The target was a putative pterin-4-alpha-carbinolamine dehydratase from Streptomycetaceae.

Target sequence: MNVMSEREIDEHLAGLPHWTRDGDTITRLVTPIRYHAGVALIVHVADLSRLTHHHADINLSFDGVRFTLTTHDAGGVLTDADFLLAERIDQVVTGHSAAWDIAALN

Starting nanobody, numbered sequentially along the chain: QVQLVEYGGGSVQAGGYLRLSCVASGSDTDFFFSGWYRQAPGKERELVASIFSLGSTYYADSVKGRFTISRDNAKNTVYLQMNSLKPEDTAVYYCAAKPILEPGDRYWGQGTQVTVSS

All structures and binding outcomes described here were computed rather than measured.

## Variant 1: positions 33, 52 and 105

The first variant carried Phe33→Tyr + Phe52→Tyr + Asp105→Ser. In the starting nanobody, Phe33 (CDR1) rested against target His12, Phe52 (CDR2) covered target His12, Gly15, Leu16 and Glu87, and Asp105 (CDR3) lay near the like-charged target Glu8. Following these changes, the binder was predicted to bind more strongly, and the variant became the template for further changes.

Tyr33 kept its contact, Tyr52 added a hydrogen bond to the backbone of target His12, and Ser105 only grazed target Asn2 and Asp80. Elsewhere, binder Ile100 met target Leu84, and the backbone of binder Gly104 bonded to target Asn2. Both the Tyr52 bond and relief of charge repulsion may have helped.

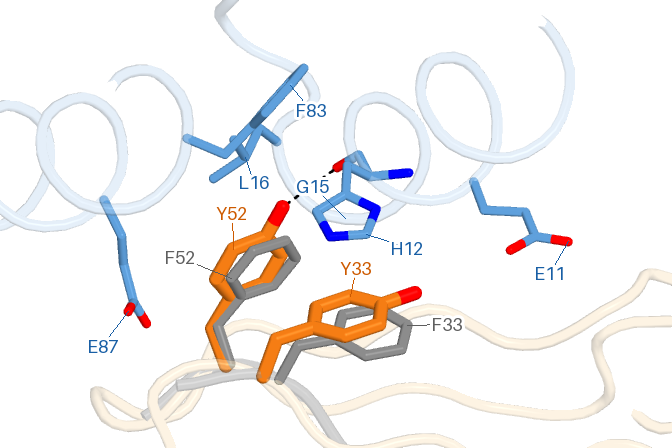
Phe52→Tyr and Phe33→Tyr, with old side chains gray, new ones orange, and target residues including His12, Gly15, Leu16 and Glu87 blue. Each close-up shows one of several predicted models, with close polar atoms joined by dashes; the description keeps to bonds found in a majority of the models.

## Variant 2: positions 33, 58 and 106

In Tyr33→Phe + Tyr58→Glu + Arg106→Lys, the outgoing tyrosines had touched target His12 and Ala14 (the latter from CDR2), while Arg106 (CDR3) had formed a salt bridge with target Glu8. Introducing these changes greatly decreased predicted affinity, and they were discarded.

No reliable complex was obtained. A carboxylate may have been a poor partner for the alanine's methyl group, or lysine may have missed the arginine's bonding geometry; this variant could not distinguish the two.

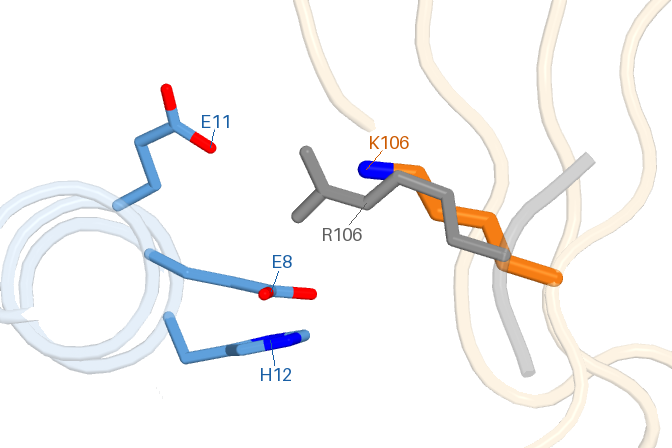
Arg106→Lys beside target Glu8, Glu11 and His12.

## Variant 3: positions 54 and 100

Leu54→Gly + Ile100→Leu altered CDR2 and CDR3. Leu54 had lain against target Glu87, Arg88 and Gln91, bonding to Glu87 through its backbone, and Ile100 had touched target Leu84. The modeled complex suggested tighter binding than with the template, and both changes were carried forward.

Gly54 kept only the backbone bond, Leu100 still met target Leu84, and binder Ser53 lost a hydrogen bond to target Glu87. These contacts did not explain the gain. Glycine may have eased the turn around the glutamate, or leucine may have fitted its hydrophobic partner better.

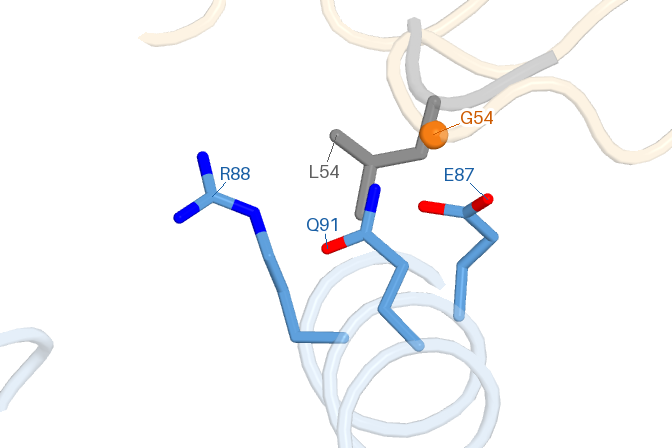
Leu54→Gly beside target Glu87, Arg88 and Gln91.

## Variant 4: position 104

Gly104→Asn added a side chain to a CDR3 residue whose backbone bonded to target Asp80. Predicted affinity was essentially maintained, and the template kept its glycine.

Asn104 made the same backbone bond, and binder Tyr52 picked up a contact with target Phe83. The position apparently worked through its main chain, leaving the new amide with little to contribute.

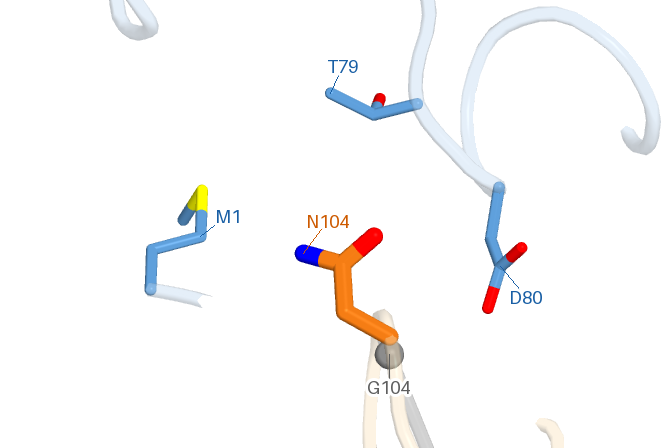
Gly104→Asn near target Met1, Thr79 and Asp80.

## Variant 5: positions 32 and 52

Phe32→Tyr + Tyr52→Asp changed two aromatic residues. Phe32 (CDR1) had contacted target His12, Asp80 and Leu84, while Tyr52 had hydrogen-bonded to target His12 and covered Gly15, Leu16 and Glu87. The predicted affinity conferred by the pair trailed far behind that of the template, which was retained.

The binder could not be placed with confidence. Aspartate was the likelier cause, since it removed a broad ring and would bring negative charge toward target Glu87.

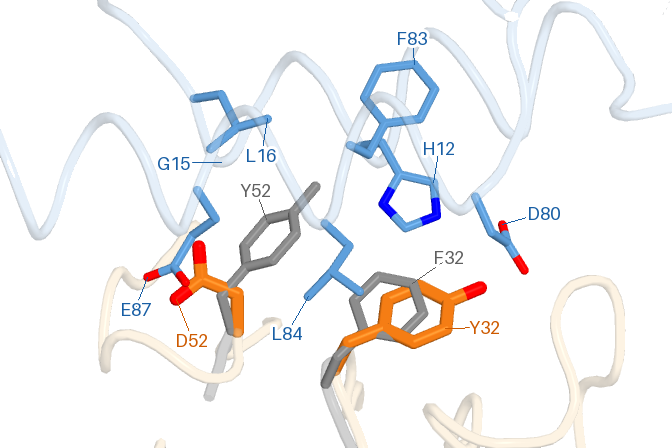
Tyr52→Asp and Phe32→Tyr, laid onto the template's pose near target His12, Asp80, Leu84 and Glu87.

## Variant 6: positions 52 and 56

Tyr52→Glu + Ser56→His replaced the ring spanning target His12, Gly15, Leu16 and Glu87, along with a CDR2 serine that hydrogen-bonded to that glutamate. Following these changes, the binder was expected to bind far more weakly, and neither was kept.

The model found no convincing arrangement. Glutamate, although longer than aspartate, presumably posed the same charge problem, and histidine may have been too bulky for the serine's place.

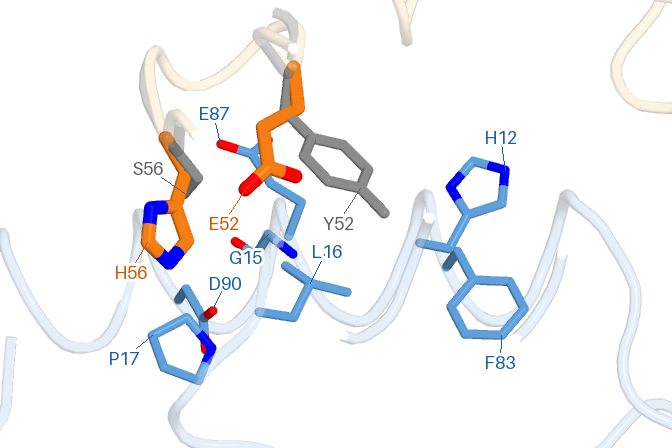
Tyr52→Glu and Ser56→His, laid onto the template's pose near target His12, Gly15, Leu16 and Glu87.

## Variant 7: positions 52 and 105

Tyr52→Asp + Ser105→Lys combined removal of the tyrosine bonded to target His12 with replacement of a serine that just brushed target Asp80. Introducing the pair sharply decreased predicted affinity, so the template stood.

The binding mode was again unresolved. Lysine might in principle complement the nearby target acids, but any such benefit evidently failed to offset the loss. An acid at position 52 was the common feature of variants 5 to 7.

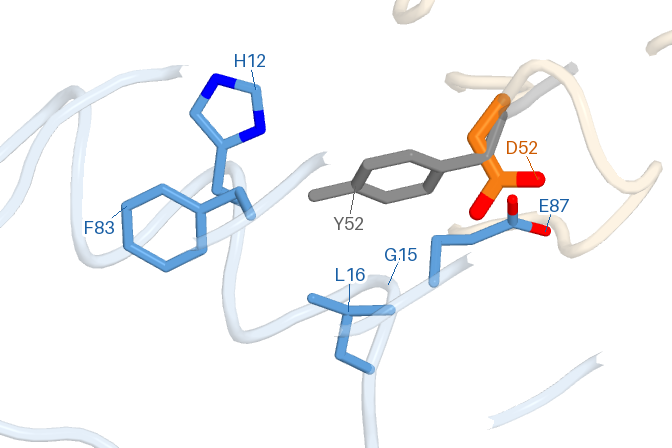
Tyr52→Asp, laid onto the template's pose near target His12, Gly15, Leu16, Phe83 and Glu87.

## Variant 8: position 58

Tyr58→Phe removed the hydroxyl from the ring lying against target Ala14. The modeled complex suggested no appreciable change in binding, and the template kept tyrosine.

Phe58 made the same contact. An alanine side chain offers no hydrogen-bonding partner, so the ring probably supplied what mattered.

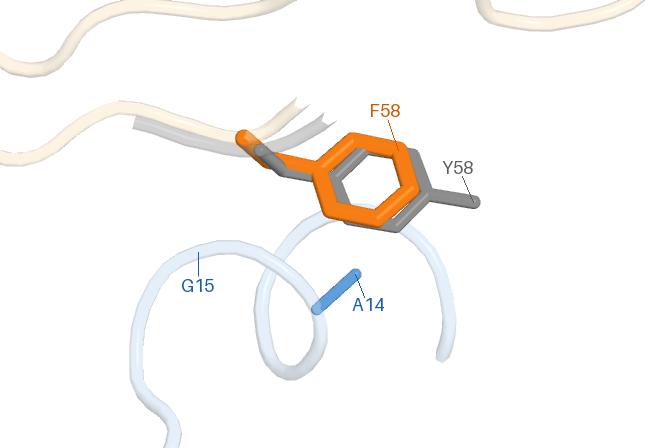
Tyr58→Phe beside target Ala14 and Gly15.

## Variant 9: positions 54, 56 and 58

Gly54→Tyr + Ser56→Asn + Tyr58→Val lay entirely within CDR2. The Gly54 backbone and Ser56 had bonded to target Glu87, and Tyr58 had covered target Ala14. Predicted affinity worsened greatly, and the variant was set aside.

No dependable pose emerged. Larger residues may have distorted the turn around target Glu87, and valine may have been too short to reach Ala14, but neither effect was isolated.

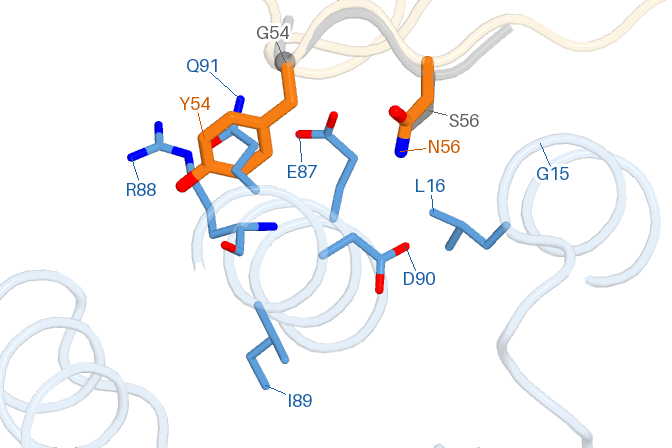
Gly54→Tyr and Ser56→Asn, laid onto the template's pose near target Glu87, Arg88 and Gln91.

## Variant 10: position 32

Phe32→Tyr, on its own, added a hydroxyl to the ring contacting target His12, Asp80 and Leu84. The predicted affinity conferred by this change exceeded that of the template, and the variant became the new template.

Tyr32 hydrogen-bonded to target His12 and Asp80 while packing against Asp80, Phe83 and Leu84. Binder Tyr52 gained contact with Phe83 and gave up a bond to His12, though it kept the one to that residue's backbone. Tyrosine seemed to suit a site that was partly polar and partly hydrophobic, which further implicated Asp52 in the result of variant 5.

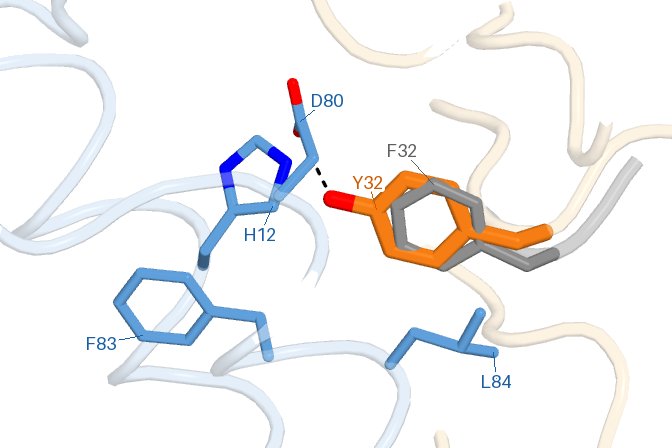
Phe32→Tyr among target His12, Asp80, Phe83 and Leu84.

## Variant 11: positions 32, 33 and 52

Tyr32→Lys + Tyr33→Arg + Tyr52→Asn replaced the tyrosines surrounding target His12, which between them also touched target Gly15, Leu16, Asp80, Phe83, Leu84 and Glu87. Following these changes, the binder was predicted to bind much more weakly, and they were dropped.

No credible complex formed in the model. Although the site was rich in acids, positive charge was apparently no substitute for the combined aromatic packing.

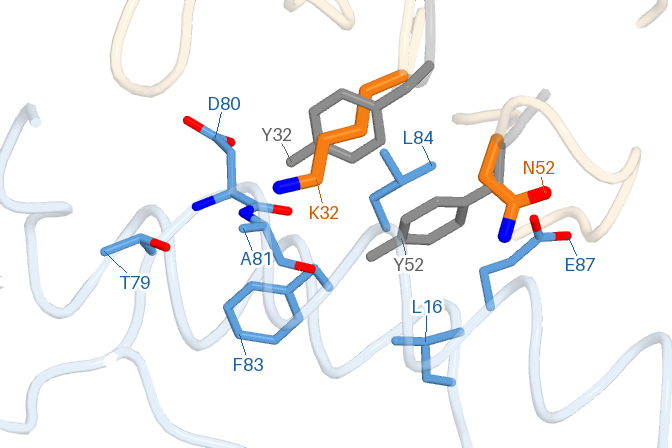
Tyr52→Asn and Tyr32→Lys, laid onto the template's pose near target Leu16, Asp80, Phe83, Leu84 and Glu87.

## Variant 12: positions 33 and 52

In Tyr33→Arg + Tyr52→Ala, both outgoing rings had contacted target His12, with Tyr52 extending to Gly15, Leu16, Phe83 and Glu87. Introducing these changes greatly reduced predicted affinity, leaving the template unchanged.

The binder's placement was uncertain. Alanine carries no charge, so repulsion at position 52 could not account for this loss. The missing ring was a plausible cause, although Arg33 may have contributed.

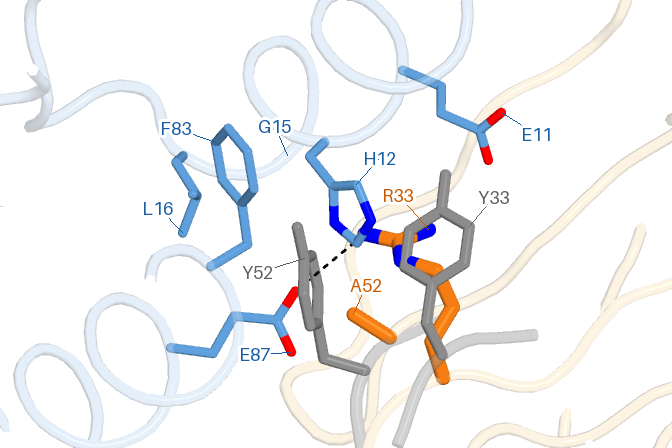
Tyr52→Ala and Tyr33→Arg near target Glu11, His12, Leu16, Phe83 and Glu87.

## Variant 13: position 33

Tyr33→Phe restored the starting residue at a position that leaned on target His12. The modeled complex suggested that binding was about the same, and tyrosine stayed in the template.

Phe33 preserved the contact, implying that the hydroxyl was dispensable. The gain in variant 1 therefore probably came from position 52, position 105 or both.

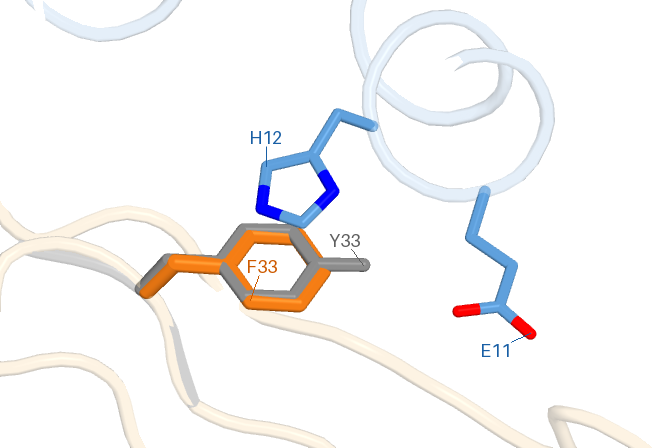
Tyr33→Phe beside target Glu11 and His12.

## Variant 14: position 52

Tyr52→His put a smaller ring in place of the one that bonded to the target His12 backbone and covered Gly15, Leu16, Phe83 and Glu87. Predicted affinity worsened substantially, and the change was not adopted.

His52 bonded to target His12 and still touched Gly15, Leu16 and Glu87, but lacked the bond to the target backbone and the Phe83 contact. Binder Tyr32 also lost its bond to target His12, and binder Gly55 and Ser56 lost their backbone bonds to target Glu87. A large ring thus appeared to support neighboring interactions as well as its own, consistent with the losses accompanying every smaller residue tried here.

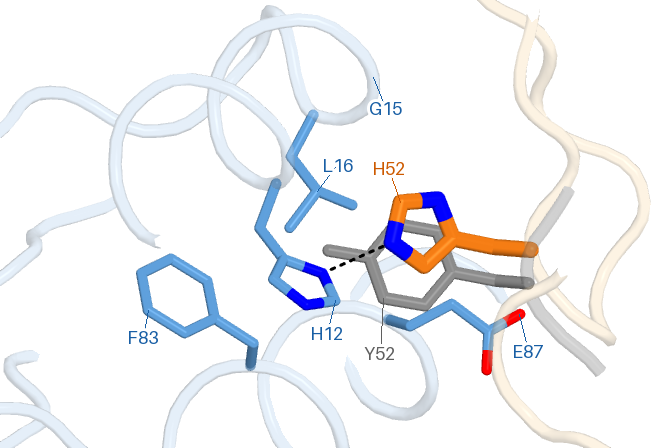
Tyr52→His among target His12, Gly15, Leu16, Phe83 and Glu87.

## Variant 15: positions 32 and 54

Tyr32→Asp + Gly54→His replaced the tyrosine bonded to target His12 and Asp80 and the glycine whose backbone bonded to target Glu87. The predicted affinity conferred by the pair fell far below that of the template, and both were rejected.

The complex could not be modeled reliably. Asp32 would face target Asp80 and leave Phe83 and Leu84 less covered, while His54 may have strained the turn.

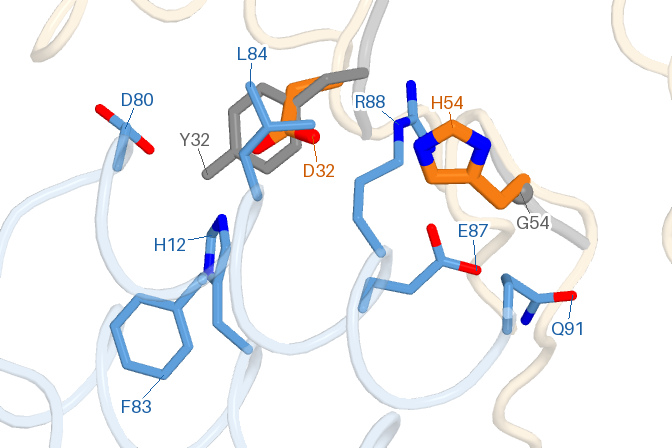
Tyr32→Asp and Gly54→His, laid onto the template's pose near target His12, Asp80, Leu84 and Glu87.

## Variant 16: position 58

Tyr58→Glu, made alone, exchanged the ring on target Ala14 for a carboxylate. Following this change, the binder was predicted to bind far more weakly, and the template was retained.

No trustworthy pose was found. Because phenylalanine had been tolerated, the likely cause was loss of the ring, added negative charge near an acidic surface, or both. This change alone could have accounted for variant 2.

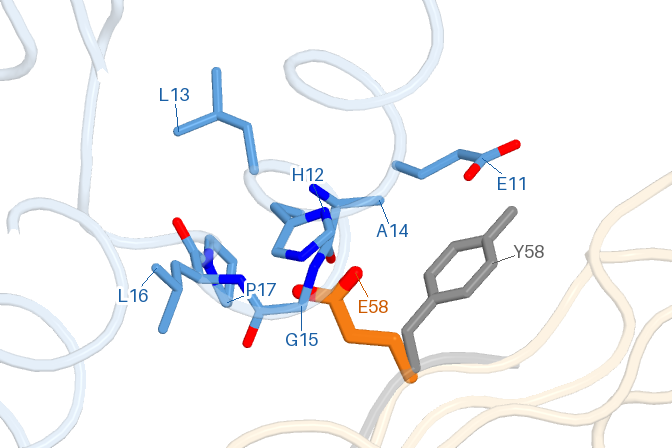
Tyr58→Glu, laid onto the template's pose near target Glu11, Ala14 and Gly15.

## Final design and target preferences

The best design was variant 10, which differed from the start by Phe32→Tyr + Phe33→Tyr + Phe52→Tyr + Leu54→Gly + Ile100→Leu + Asp105→Ser. Its interface was confidently modeled, and its predicted binding was far stronger.

Final sequence: QVQLVEYGGGSVQAGGYLRLSCVASGSDTDFYYSGWYRQAPGKERELVASIYSGGSTYYADSVKGRFTISRDNAKNTVYLQMNSLKPEDTAVYYCAAKPLLEPGSRYWGQGTQVTVSS

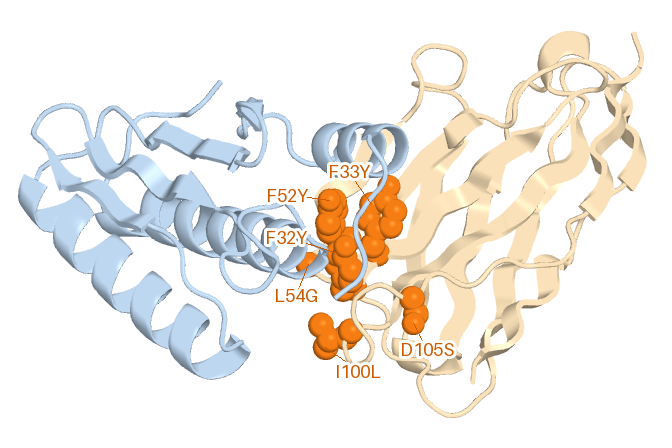
The final complex, with the target pale blue, the binder pale orange, and side chains that differ from the start as orange spheres.

Against this largely helical, acidic surface, the predictions favored aromatic residues around target His12. Tyrosine was preferred at binder position 32, reaching target Asp80, and at 52, bonding to the His12 backbone. Either tyrosine or phenylalanine served at 33 and 58. The favored CDR2 turn had small residues, Gly54, Gly55 and Ser56, offering backbone bonds to target Glu87, while binder Leu100 covered target Leu84.

Binder Lys98 and Arg106 paired with the target acids Glu8, Glu11 and Asp80. In the framework, Tyr37 and Leu47 met target Glu11, and Glu44 and the Arg45 backbone held target Arg7. None of these residues was varied alone, so their importance was inferred only from the model.

The predictions disfavored a smaller residue at binder position 52, even histidine, and glutamate at 58. Less certainly, because the changes came in combination, they also argued against charged replacements for the rings at 32 and 33 and against bulkier residues at 54 and 56.